Minibinder variants against a Paenibacillus YorD domain protein

The starting design is a helical minibinder of 71 residues that lies across a helix, a loop and neighbouring strands of its target, a bacteriophage SP-beta YorD domain-containing protein from Paenibacillus. Every structure and every shift in binding described here is a computed prediction, with no measurement behind it.

Target sequence, which may be one domain of the protein: MNVAEVIIHLYPQANPLLDFIVQDDSDGNGPYIAQWNLEAAQPTEKELLAAWKAMQPTPESQIANAKRSKTAELNAACNAAILAGFTSNVLGVNHTYDFVYEAQTNLNTMLNAIIADLVSEPIIWKASKKLQPHTIDQFKTLFTDSLTHKTTNINKYWELKMTVESANSMEGVASISW

Starting binder sequence: SKEEEAEFQAFEKFLAANAGNLSDEMTALLWLNKHLKAKTKESLEKAVYYIRKGLDPEDAKDAFEAIAKIG

From the binder's first helix, F11 and F14 reach target L118 and the helix before it. The binder's second helix runs through the middle of the site, with M26 and L30 against target M110, N33 beside target I124, and K37 at the loop carrying target D117. On the strand side, binder E25 and D59 form salt bridges with target K126, and binder D62 forms one with target K130. Each design makes one edit to the current lead, initially this starting design, and is compared with it.

N21I: a far worse binder, by prediction. Binder N21 sits in a loop and rests against target T105. With isoleucine there, the binder cannot be placed reliably on the target, so there are no new contacts to read. Asparagine adopts backbone shapes that aliphatic residues tolerate poorly, and the loop may depend on that ability or on its polarity.

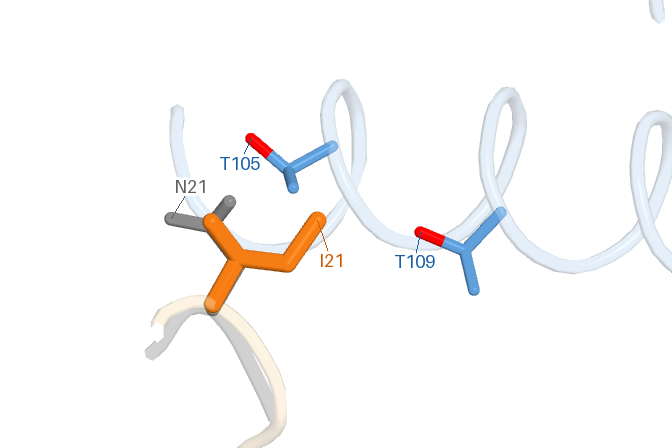
N21I near target T105 and T109, with the old side chain in gray, the new one in orange and target residues in blue. Only one of the repeated predictions is pictured each time, with dashes for its possible hydrogen bonds; some don't hold up in repeat predictions, and the text doesn't count them.

Consequence of L30F: greatly weakened binding in the model. Binder L30, on the second helix, makes a hydrophobic contact with target M110, whereas the variant yields no trustworthy complex. Phenylalanine is also hydrophobic, which suggests that the trouble is fitting a larger, rigid ring between the helices.

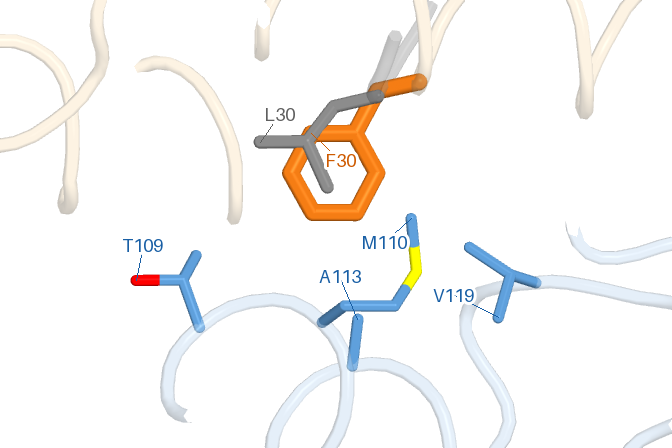
L30F with target T109, M110, A113 and V119.

With D62E present, the binder's hold on the target is expected to stay about the same. On the binder's fourth helix, either acid lies against target K130 and L131. The longer glutamate gives up the salt bridge to K130 and makes a hydrogen bond to the backbone of L131, plausibly an even trade. The edit is not kept.

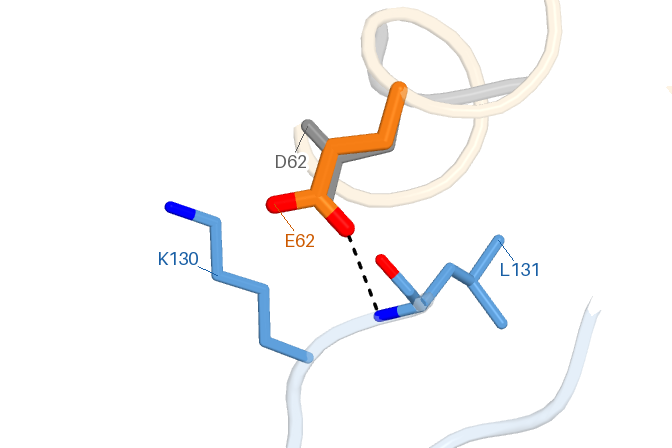
D62E with target K130 and L131.

The F11V variant shows sharply reduced predicted binding. The ring of binder F11 extends from the first helix to target L118, and the valine version has no dependable bound arrangement. Valine is probably too short to cover that leucine, and its branching next to the backbone also suits a helix less well.

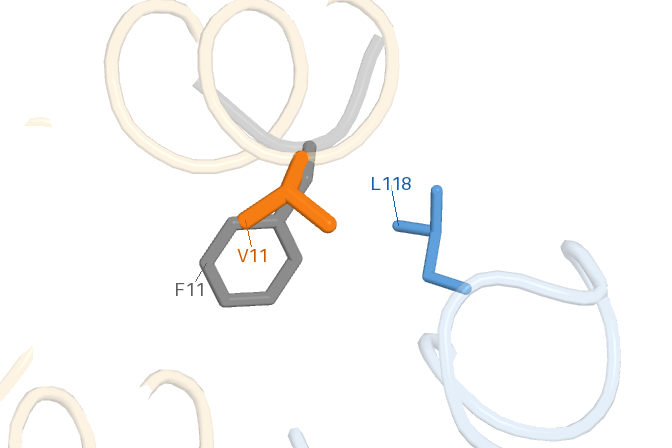
F11V beside target L118.

Introducing K37L into the binder decreases its predicted affinity. Binder K37, on the second helix, forms a salt bridge with target D117 and a hydrogen bond to its backbone, while lying along target V119 and S120. Leucine keeps the contacts with V119 and S120 but has no charged tip to offer D117. Packing alone appears not to replace those polar links.

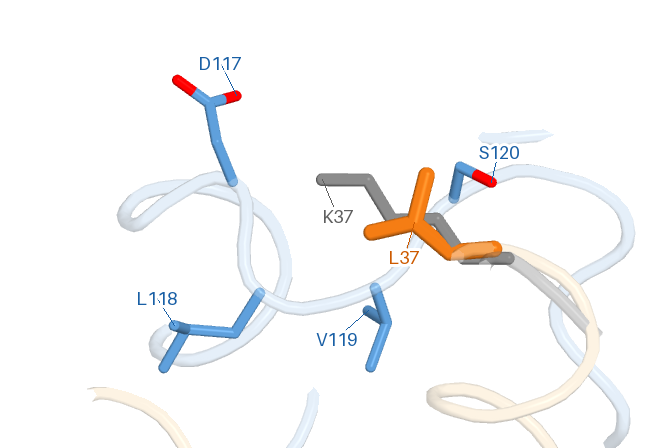
K37L with target D117, L118, V119 and S120.

L55F: a much worse binder, as computed. Binder L55 lies in a loop and only grazes target L131, yet the variant has no convincing position on the target. So slight a contact does not explain the result, though the larger ring might disturb the binder's own packing.

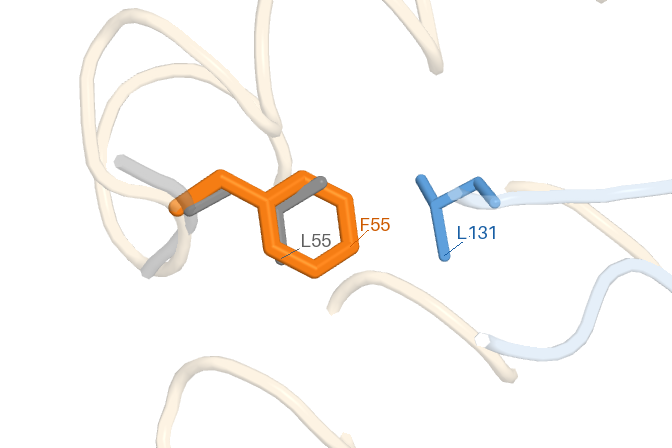
L55F beside target L131.

The predicted consequence of M26L is severely weakened binding. From the second helix, binder M26 nestles among target N106, T109, M110 and W125, where helix meets strand. With leucine, the binding geometry becomes uncertain. The two side chains are similar in size and both nonpolar, so the likely difference is shape: slender, flexible methionine can thread into a space that a forked side chain cannot.

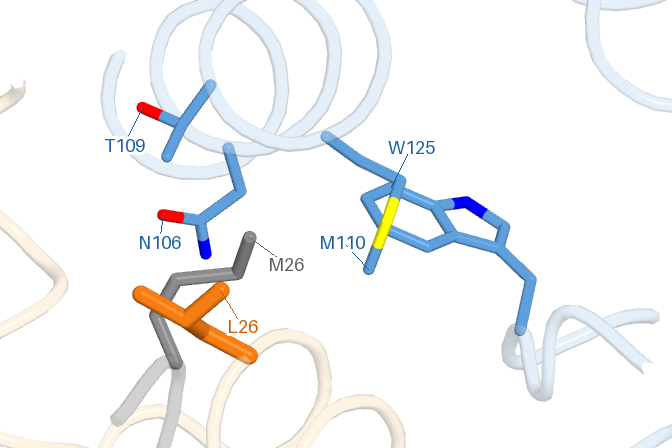
M26L with target N106, T109, M110 and W125.

Provided F14N is present, the binder's hold is predicted to loosen greatly. Binder F14, on the first helix, covers target T109, N112, A113 and L118, while the small, polar asparagine merely brushes L118. Further away, binder K37 loses its salt bridge and backbone hydrogen bond to target D117 and its contact with target V119. Binder E25 also ends up near the like charge of target E102. The ring seems both to cover a broad patch and to help seat the rest of the binder.

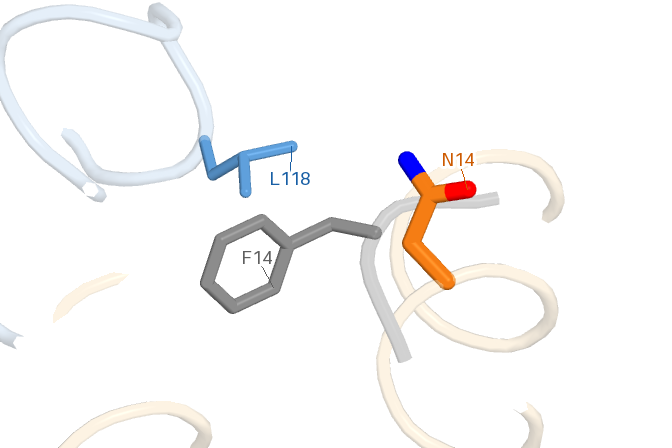
F14N beside target L118, with the old binder laid onto the new pose.

The N33L variant shows far poorer binding in the prediction. Binder N33, on the second helix, touches target V119, I123 and I124 and makes a hydrogen bond to the backbone of I124. No reliable complex emerges with leucine. Although the surrounding side chains are hydrophobic, the strand's backbone is polar, and leucine would probably leave it without a partner.

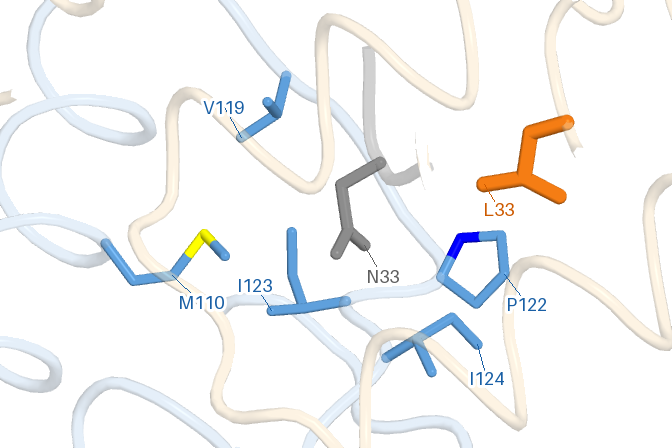
N33L with target M110, V119, P122, I123 and I124, the variant laid onto the earlier design's pose.

Introducing N21L greatly lowers the binder's computed affinity. Where asparagine meets target T105, leucine leaves the placement of the whole binder in doubt, as isoleucine does. Since the two branch at different points, a particular branching pattern is an unlikely cause. Losing the compact, polar loop residue fits both results better.

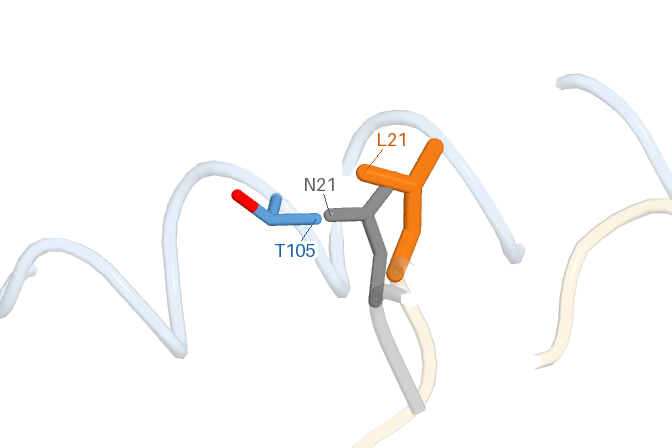
N21L beside target T105.

L30Y: a far weaker binder in the model. The leucine's fit against target M110 again gives way to a complex too uncertain to interpret. Tyrosine and phenylalanine fare alike, with or without a hydroxyl, which points to aromatic bulk as the shared problem. The starting design remains the current lead.

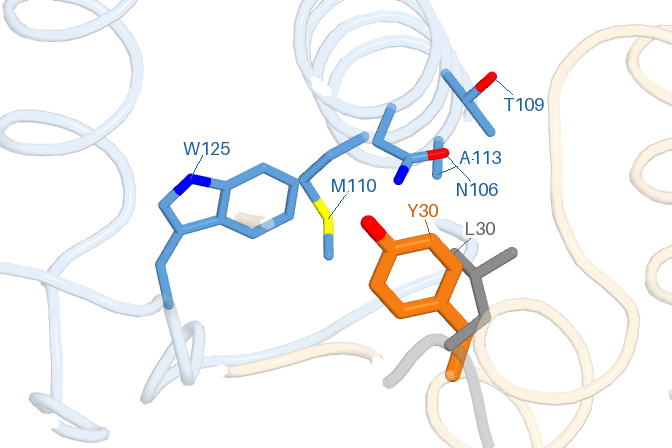
L30Y with target N106, T109, M110, A113 and W125.

Consequence of A60Q: stronger predicted binding. Neither alanine nor glutamine makes a consistent target contact from this spot on the binder's fourth helix, and elsewhere binder L29 loses its contact with target W125. The contacts do not account for the gain, which may arise within the binder itself. The A60Q design becomes the current lead.

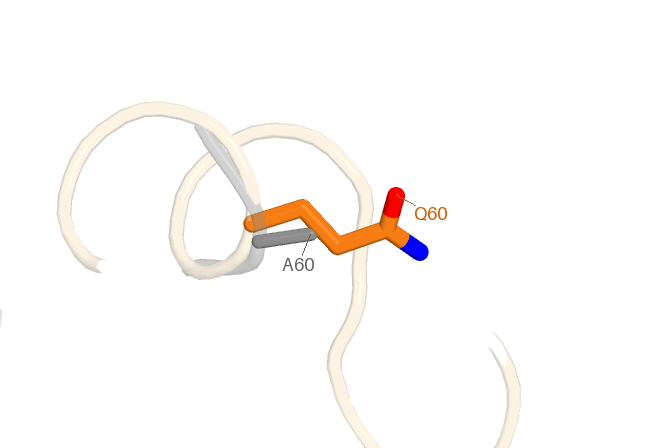
A60Q, with no target residue close enough to be drawn.

Once D59E is added, the binder's modelled grip holds roughly steady. Both acids reach from the fourth helix to pair with target K126 and lean on target L131, so the extra length appears to be tolerated. Binder L29 regains target W125 and binder D62 gains a hydrogen bond to the backbone of target L131, while binder K37 loses its salt bridge with target D117. The current lead keeps D59.

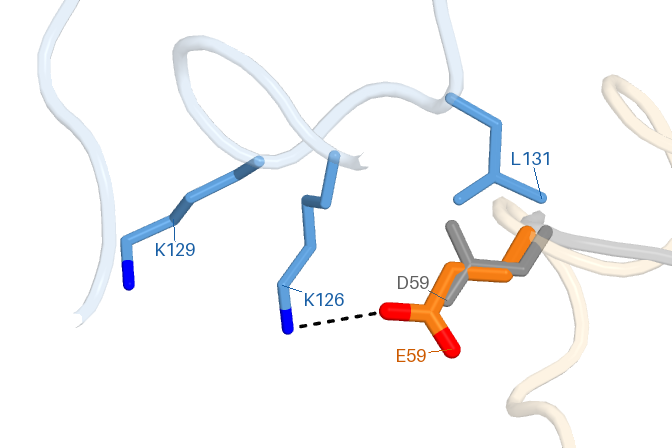
D59E with target K126, K129 and L131.

The N33T variant shows reduced computed binding. Threonine retains the hydrogen bond to the backbone of target I124 and still touches target V119 and I123, but it lacks the packing that asparagine has against target M110 and I124 in the current lead. Binder K37 also loses its polar links to target D117 and its contact with target V119. Binder F11 now reaches target V119, binder L29 reaches target W125, and binder K34 bonds to the backbone of target L118, apparently without making up the difference. Together with the larger drop for leucine, this suggests that the position needs both a hydrogen bond and asparagine's reach. The edit is dropped.

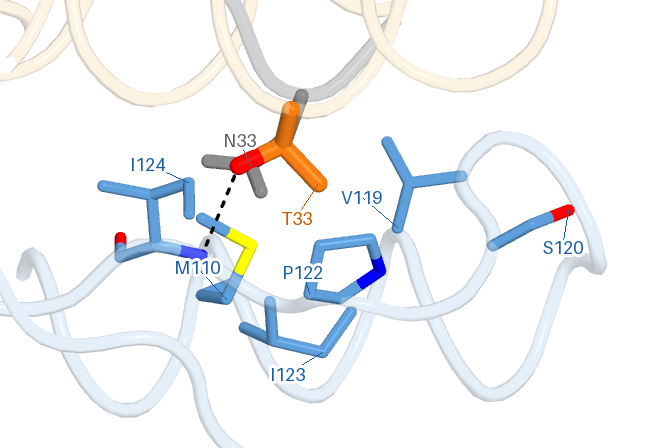
N33T with target M110, V119, S120, P122, I123 and I124.

Introducing K34F into the binder increases its predicted affinity. At this position on the second helix, lysine and phenylalanine both only skim target L118 and V119, so direct contact does not explain the improvement. Elsewhere, binder L30 gains contact with target T109, binder I70 meets target P122, and binder K37 settles against target D117 while losing their salt bridge. Binder N33 no longer touches target I123. Replacing a charge with a ring may subtly change how the binder sits. The edit is carried forward.

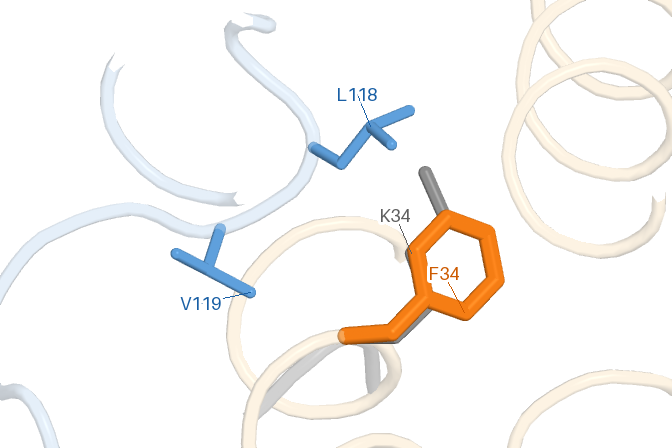
K34F with target L118 and V119.

The best design overall carries A60Q and K34F. It is predicted to bind far better than the starting design, and its interface is modelled with confidence.

Final binder sequence: SKEEEAEFQAFEKFLAANAGNLSDEMTALLWLNFHLKAKTKESLEKAVYYIRKGLDPEDQKDAFEAIAKIG

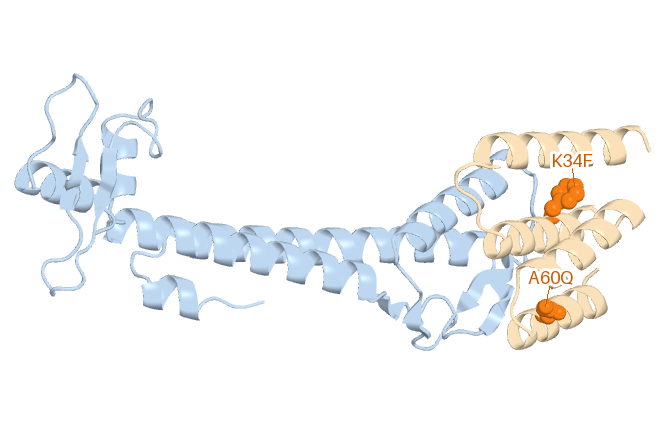
The whole final complex, with the target in pale blue, the binder in pale orange and the side chains changed by A60Q and K34F as orange spheres.

For this target, the predictions favor a hydrophobic centre with closely matched shapes. That means aromatic rings at binder F11 and F14 over target L118 and the adjoining helix, a flexible methionine at binder position 26 between target M110 and W125, and leucine at binder position 30. Around that centre they favor polar anchors: binder N33 for the backbone of target I124, binder K37 for target D117, and acids at binder positions 59 and 62 near target K126 and K130, where aspartate and glutamate do about equally well. They also favor binder F34 and Q60, although these have little or no direct contact with the target.

The predictions argue against shrinking the rings on the binder's first helix, putting leucine at its position 26, or adding aromatic bulk at its positions 30 and 55. They likewise disfavor aliphatic replacements for binder N21, N33 and K37, and threonine in place of N33, even though it preserves the backbone hydrogen bond.